# Fitting a nanobody to a glyoxalase-family protein

A strand that presents bulky nonpolar side chains beside charged ones poses a mixed chemical problem: a binder must cover the hydrocarbon without leaving polar groups stranded. Such a site lay on the target here, a glyoxalase/bleomycin resistance protein/dioxygenase from the Terrabacteria group. All structures and binding effects below were computed, and experiments would be needed to confirm them.

Target sequence: MLRPPIEQQITFIYTRNFTRSTQFYEEILKLTLWLDQGSCRIYQVTQDGYIGICQGNEPKNPLPGQQNNLILTLVTQQVDQWYSYLQQEGINLENPPSFNEKYQIYHFFFRDPDGYLIEIQRFGN

Starting nanobody: QVQLQESGGGLVQPGGSLRLSCAASGDVSSILQMGWYRQSPGKQRELVATINSGGRTYHVYSVKGRFTISRENAKNAWYLQMNSLKPEDTGVYYCHAGIQGLRISWGQGTQVTVSS

Structure prediction before any mutation:
């Protein structure tokens, strides 16, 4: 039996503050909402890429993004333009874009409201 | 395929009302959620309101209490009732559908102008 096909993928992440997180993805990253499931909202990142934001459990749980080794990578040729845009929107940008020789990528990072690491990158310099 | 067509836009004075309509055709049974977006001059397209197949609605804060999204299943039609309109509501309003299989469909847009 051949491996059955996979047609699409969604990455779900949890948030401790649904309103703050969904505002970030809707108003700062300006992602298009595909479906509101009540305690989750699913956004289109690209034609074939989707991210879901789900309200997490009680406040006593650890902050979701700070304990994870997850990186949400958004691939674009316009890395410098994204950096400038996020500066304009008041996002904390610890380091400017730079070329990483090891991975041969030009990239920078920032964090969502729950501390999830988001990377803007292109392959090559 | 799902096709969406908006209607009902126009010119209105501040404080006035408009009702936008969105008619869906094609594979309408695949629609999971309908919504309205708007694009003001010089800005990117922004969410206004949504309604899912179960009837649950969401309205962004800036329009809550003034705009109401609704649907008429028998006609495959969705509506945005816009009351107490303000000049900042001016823009092109787009009907939007979340479709099974992680697809999105957009209408062509209808102009709403609130002149003071």
């Amino acid at each position: 039996m051949l491996r059955p096909p996979i047609e699409q993928q969604i990455t779900f992440i949890y948030t401790r503050n649904f309103t703050r997180s969904t505002q970030f993805y809707e108003e700062i990253l300006k992602l298009t909402l595909w479906l509101d499931q009540g305690s989750c909202r699913i956004y289109q990142v690209t034609q074939d890429g989707y991210i879901g934001i789900c309200q997490g459990n009680e406040p006593k749980n650890p902050l979701p993004g700070q304990q994870n080794n997850l990186i949400l990578t958004l691939v674009t040729q316009q890395v410098d333009q994204w950096y400038s845009y996020l500066q304009q929107e008041g996002i904390n940008l610890e380091n400017p874009p730079s070329f990483n020789e090891k991975y041969q990528i030009y990239h920078f990072f920032f964090r969502d409201p729950d501390g999830y690491l988001i990377e803007i990158q292109r392959f090559g310099n | 395929q799902v096709q969406l067509q908006e209607s009902g836009g126009g010119l209105v004075q501040p404080g006035g009302s408009l009702r936008l309509s969105c008619a869906a055709s094609g594979d309408v049974s695949s629609i999971l959620q309908m919504g309205w977006y708007r694009q003001s001059p010089g800005k990117q397209r922004e969410l206004v309101a949504t309604i899912n197949s179960g009837g649950r609605t969401y309205h962004v804060y800036s329009v809550k209490g003034r705009f109401t999204i609704s649907r008429e299943n028998a006609k495959n039609a969705w509506y945005l009732q816009m009351n107490s309109l303000k000049p900042e509501d001016t823009g092109v309003y787009y009907c939007h559908a979340g479709i099974q299989g992680l697809r999105i469909s957009w209408g062509q847009g209808t102009q709403v102008t609130v002149s003071s």

Numbering runs sequentially along each chain, without an antibody scheme. Each mutant was made from, and compared with, the best design so far, called the incumbent.

## The loops facing the target strand

The first mutant changed binder asparagine 52 to glycine and glycine 98 to arginine. Asn52, in CDR2, had grazed target Asp36, and Gly98, in CDR3, had grazed target Trp34. The predicted grip was greatly loosened. No reliable pose emerged; arginine may have crowded the strand, but the two changes could not be separated.

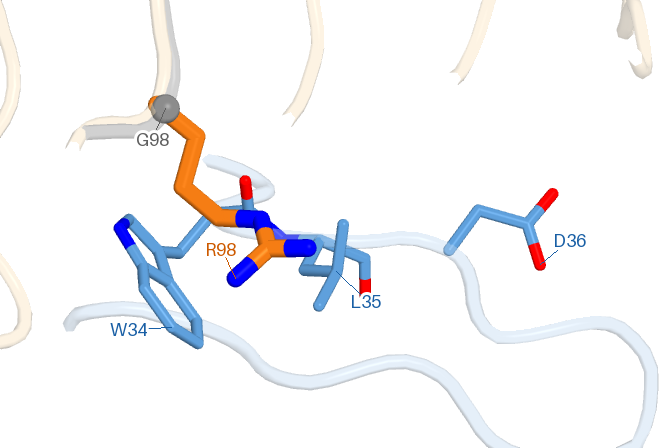
Glycine 98 to arginine, overlaid on the earlier pose near target Trp34, Leu35 and Asp36, with the old side chain gray, the new one orange and target residues blue. These views use one predicted model apiece and draw its polar contacts as dashes; the text counts only contacts that most of the models share.

Next came binder glutamine 33 to valine with arginine 103 to leucine. Gln33, in CDR1, had rested on target Leu35 and hydrogen-bonded to the Asp36 backbone, while the backbone of Arg103 had bonded to target Trp34. The pair was likely a major setback. The complex could not be modelled with confidence. Valine could not have kept the glutamine's hydrogen bond, though either change might have been responsible.

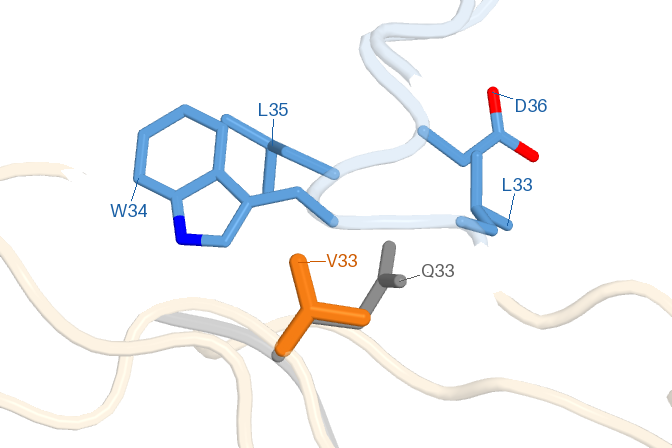
Glutamine 33 to valine, overlaid on the earlier pose beside target Leu33 through Asp36.

## The CDR3 contact patch and the CDR2 flank

Binder leucine 102 was changed to threonine. The leucine had nestled against target Gln8, Ile10, Trp34 and Tyr50, its backbone hydrogen-bonding to Tyr50. The complex was predicted to be far less stable, and its geometry was uncertain. A short, polar side chain probably covered this largely nonpolar patch poorly.

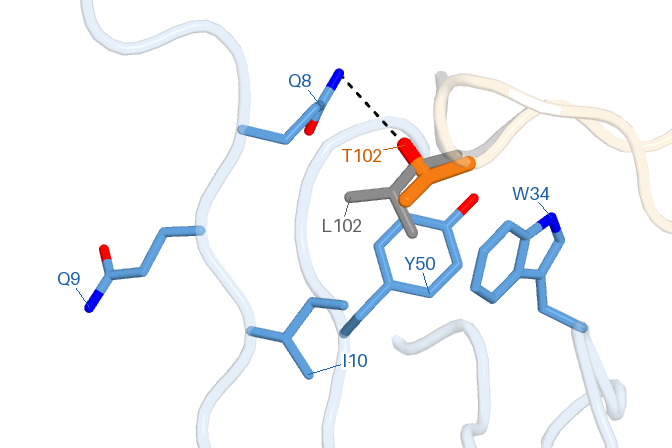
Leucine 102 to threonine, with target Gln8, Ile10, Trp34 and Tyr50.

Binder leucine 102 to isoleucine tested the same patch with an isomer. The computed verdict was a severe setback, again without a dependable pose. Hydrophobicity alone evidently did not suffice. Isoleucine, like threonine, branches at the β-carbon, which may have crowded the loop backbone.

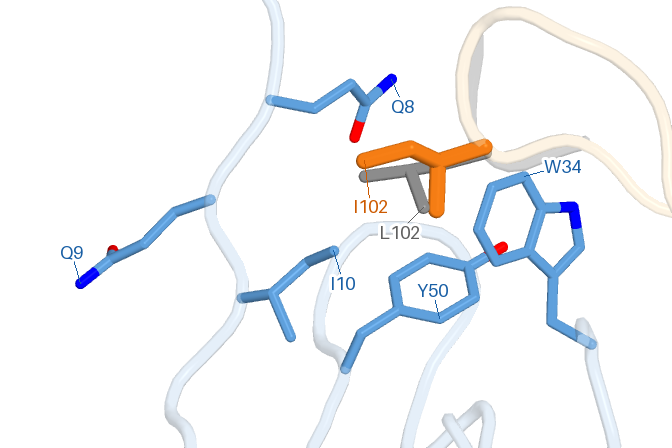
Leucine 102 to isoleucine, with target Gln8, Ile10, Trp34 and Tyr50.

In CDR2, binder tyrosine 58, which had leaned on target Arg41, was changed to threonine. Predicted binding was essentially unchanged. Thr58 hydrogen-bonded to target Asp36 instead, perhaps offsetting the lost packing. The starting design remained the incumbent.

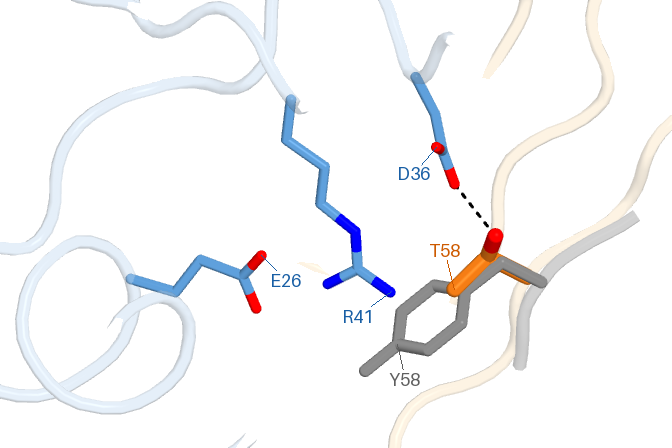
Tyrosine 58 to threonine, with target Glu26, Asp36 and Arg41.

Binder leucine 102 to alanine shortened the side chain that had lain against target Ile10, Trp34 and Tyr50. The modelled grip was loosened, though less than with threonine or isoleucine. No convincing pose was found. Alanine presumably left the patch uncovered but avoided the penalty of β-branching.

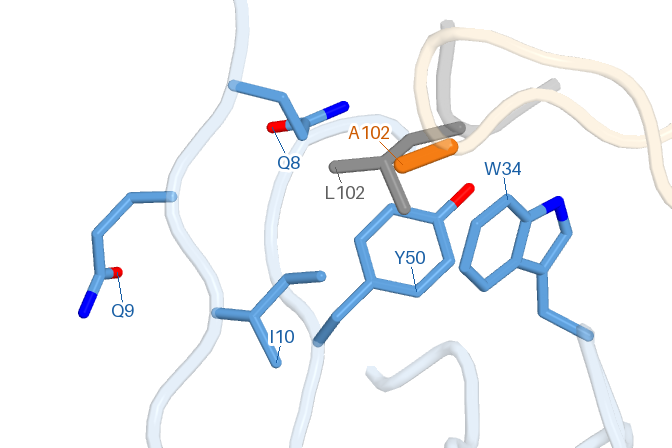
Leucine 102 to alanine, with target Gln8, Ile10, Trp34 and Tyr50.

The following mutant combined binder arginine 103 to lysine with isoleucine 104 to lysine. Arg103 had met target Trp34 through its backbone, and Ile104 had covered target Thr32, Trp34 and Gln44. This was likely a large setback. The binder could not be placed reliably. A charge against the tryptophan at position 104 was a plausible cause, although neither change was tested alone.

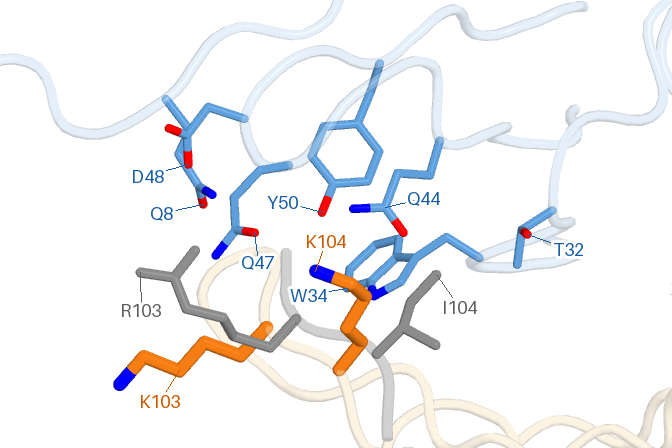
Arginine 103 to lysine and isoleucine 104 to lysine, with target Thr32, Trp34 and Gln44.

Binder glutamine 33 to alanine was paired with asparagine 52 to arginine. Gln33 had contacted target Leu35 and the Asp36 backbone, and Asn52 had brushed Asp36. The computed complex was less stable, with no trustworthy pose. Any attraction between the new arginine and Asp36 was apparently too little to offset lost contacts or added bulk.

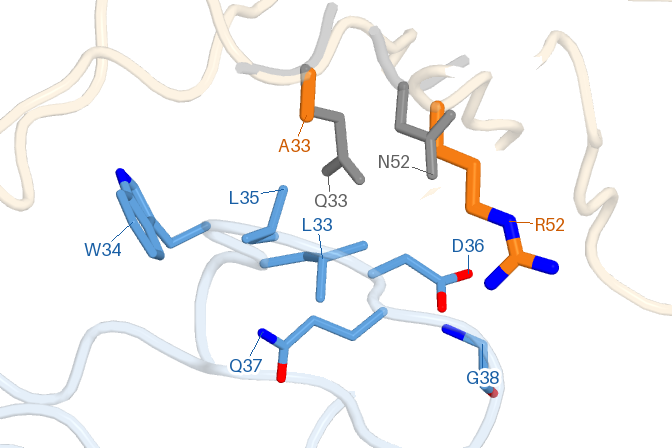
Glutamine 33 to alanine and asparagine 52 to arginine, with target Leu33 through Gly38.

Binder tyrosine 58 to histidine then accompanied leucine 102 to methionine. The old residues had packed on target Arg41 and the patch around Trp34, respectively. The predicted result was an improvement, and this mutant became the incumbent. His58 still lay against Arg41, Met102 kept the leucine's contacts, and binder Gln33 gained packing on target Leu33. Methionine, long and unbranched, plausibly suited the patch, but such similar contacts did not reveal which change helped.

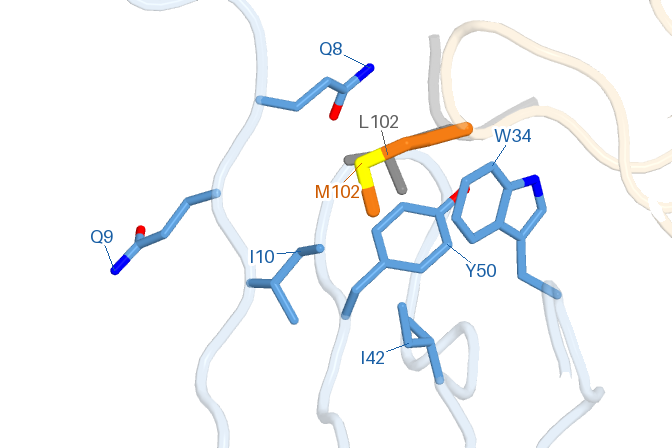
Leucine 102 to methionine, with target Gln8, Ile10, Trp34 and Tyr50.

On that background, binder glutamine 33 to asparagine was combined with methionine 102 to leucine. Gln33 had stretched along target Leu33 through Asp36, and Met102 had covered the Trp34 patch. Modelled binding stayed about the same, so the incumbent was retained. Asn33 packed only on Leu35 but kept the bond to the Asp36 backbone, and Leu102 matched methionine's contacts. Either residue thus seemed acceptable at 102, unless the two changes had cancelled.

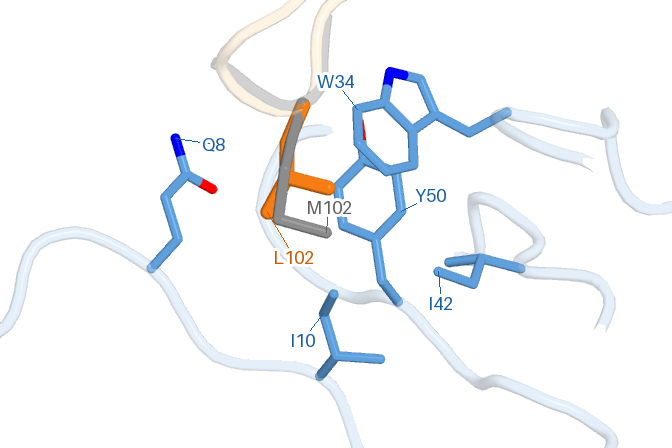
Methionine 102 to leucine, with target Gln8, Ile10, Trp34 and Tyr50.

## The residues flanking target Leu33 and Trp34

Binder glycine 98, in only slight contact with target Trp34, was changed to tyrosine. The expected grip was sharply loosened, and no credible pose remained. Together with the earlier arginine mutant, this suggested that the position lacked room for a large side chain or needed glycine's backbone flexibility.

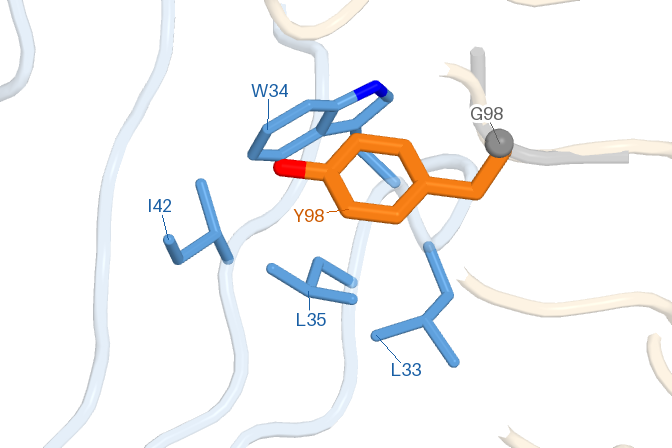
Glycine 98 to tyrosine, overlaid on the earlier pose near target Leu33, Trp34, Leu35 and Ile42.

Another mutant carried binder threonine 50 to glutamine and histidine 96 to tryptophan. Thr50 had packed on target Leu33, and His96 had hydrogen-bonded to that residue's backbone. The combination was likely a serious setback. The binding mode was left undefined. Enlarging both residues may have overfilled the space around target Leu33, but their separate effects were unknown.

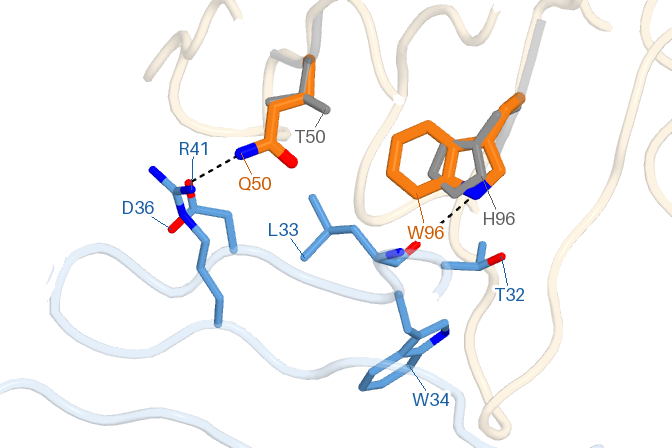
Histidine 96 to tryptophan and threonine 50 to glutamine, with target Thr32, Leu33, Trp34, Asp36 and Arg41.

## CDR1 against the strand

Binder glutamine 33 was changed to leucine. The glutamine had lain along target Leu33, Trp34, Leu35 and Asp36, bonding to the Asp36 backbone. The complex was predicted to be more stable, and this mutant became the incumbent. The leucine gave up the hydrogen bond but packed on target Leu33, Trp34 and Leu35, while binder Leu32 also settled against Leu35. Burying hydrocarbon against this nonpolar stretch apparently outweighed the lost bond.

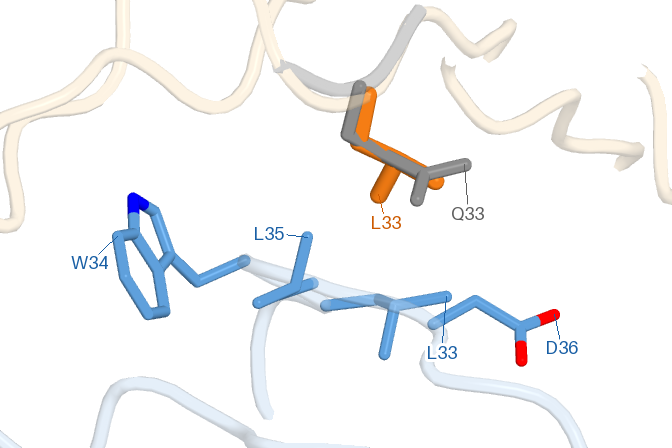
Glutamine 33 to leucine, with target Leu33 through Asp36.

Binder leucine 33 to methionine replaced the side chain covering target Leu33, Trp34 and Leu35. In the prediction, this amounted to a setback. Methionine kept those partners and also reached Asp36, so the contacts did not explain the decline. Its greater flexibility may have cost more to restrain.

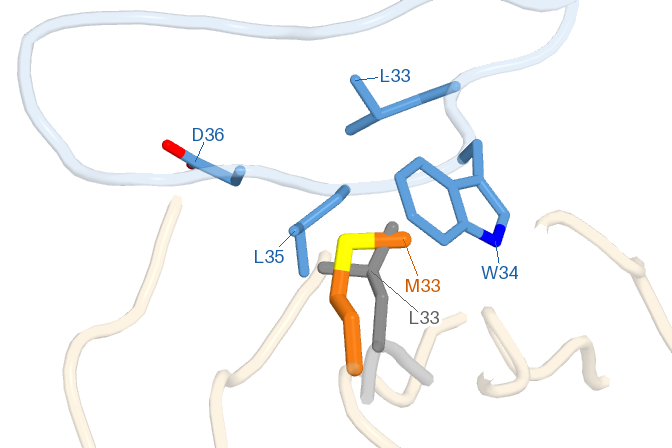
Leucine 33 to methionine, with target Leu33 through Asp36.

Binder leucine 33 to glycine removed that same covering side chain. Computed binding was impaired. Gly33 only skimmed target Leu35, binder Leu32 lost its packing on Leu35, and binder His58 lost a hydrogen bond to target Glu26. The leucine had seemingly helped to seat its neighbors as well.

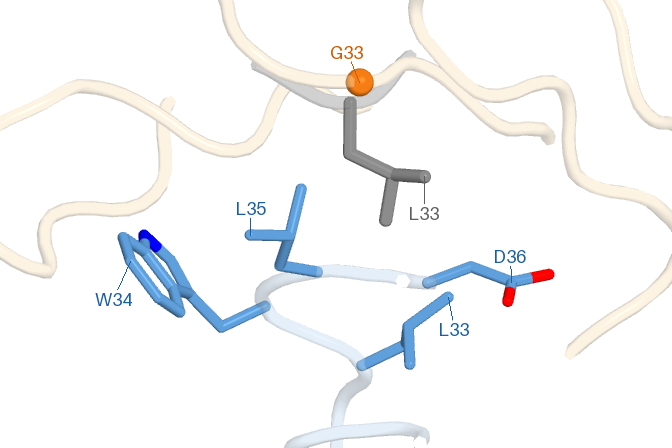
Leucine 33 to glycine, with target Leu33 through Asp36.

## What this target wants

The best design carried glutamine 33 to leucine, tyrosine 58 to histidine and leucine 102 to methionine. Its predicted binding was far better than that of the starting nanobody, although the modelled interface was only moderately certain.

Final nanobody: QVQLQESGGGLVQPGGSLRLSCAASGDVSSILLMGWYRQSPGKQRELVATINSGGRTHHVYSVKGRFTISRENAKNAWYLQMNSLKPEDTGVYYCHAGIQGMRISWGQGTQVTVSS

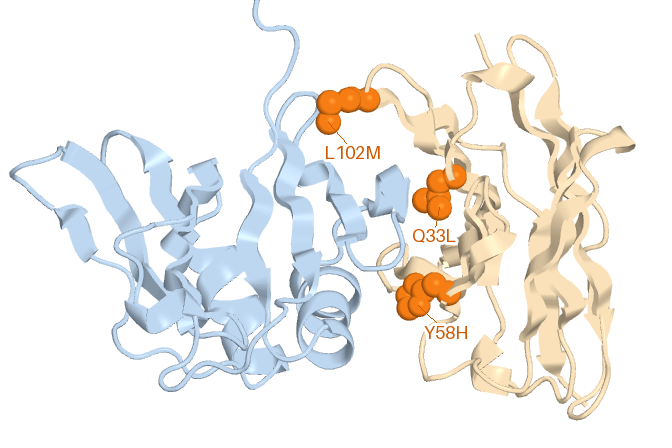
The final complex, with the target pale blue, the binder pale orange and side chains that differ from the start as orange spheres.

The predictions favored nonpolar cover for the target strand from Thr32 to Leu35. Binder position 33 did best with leucine, alongside Leu32. Position 102 suited methionine or leucine against target Ile10, Trp34 and Tyr50, with Ile104 covering Thr32 and Trp34.

Polar contacts completed the modelled interface. Binder Tyr37 and His96 bonded to the backbone of target Leu33, and the backbones of binder Ile99 and Arg103 bonded to Trp34. Binder Asn52 and Arg56 engaged target Asp36, the latter through a salt bridge. Binder His58 bonded to target Glu26 and Arg41, although this position appeared fairly tolerant.

The predictions disfavored β-branched or very small residues at binder position 102, glycine or methionine in place of leucine at 33, and bulk at 98. Paired changes also cautioned, less conclusively, against lysine at 104 and larger residues at 50 and 96.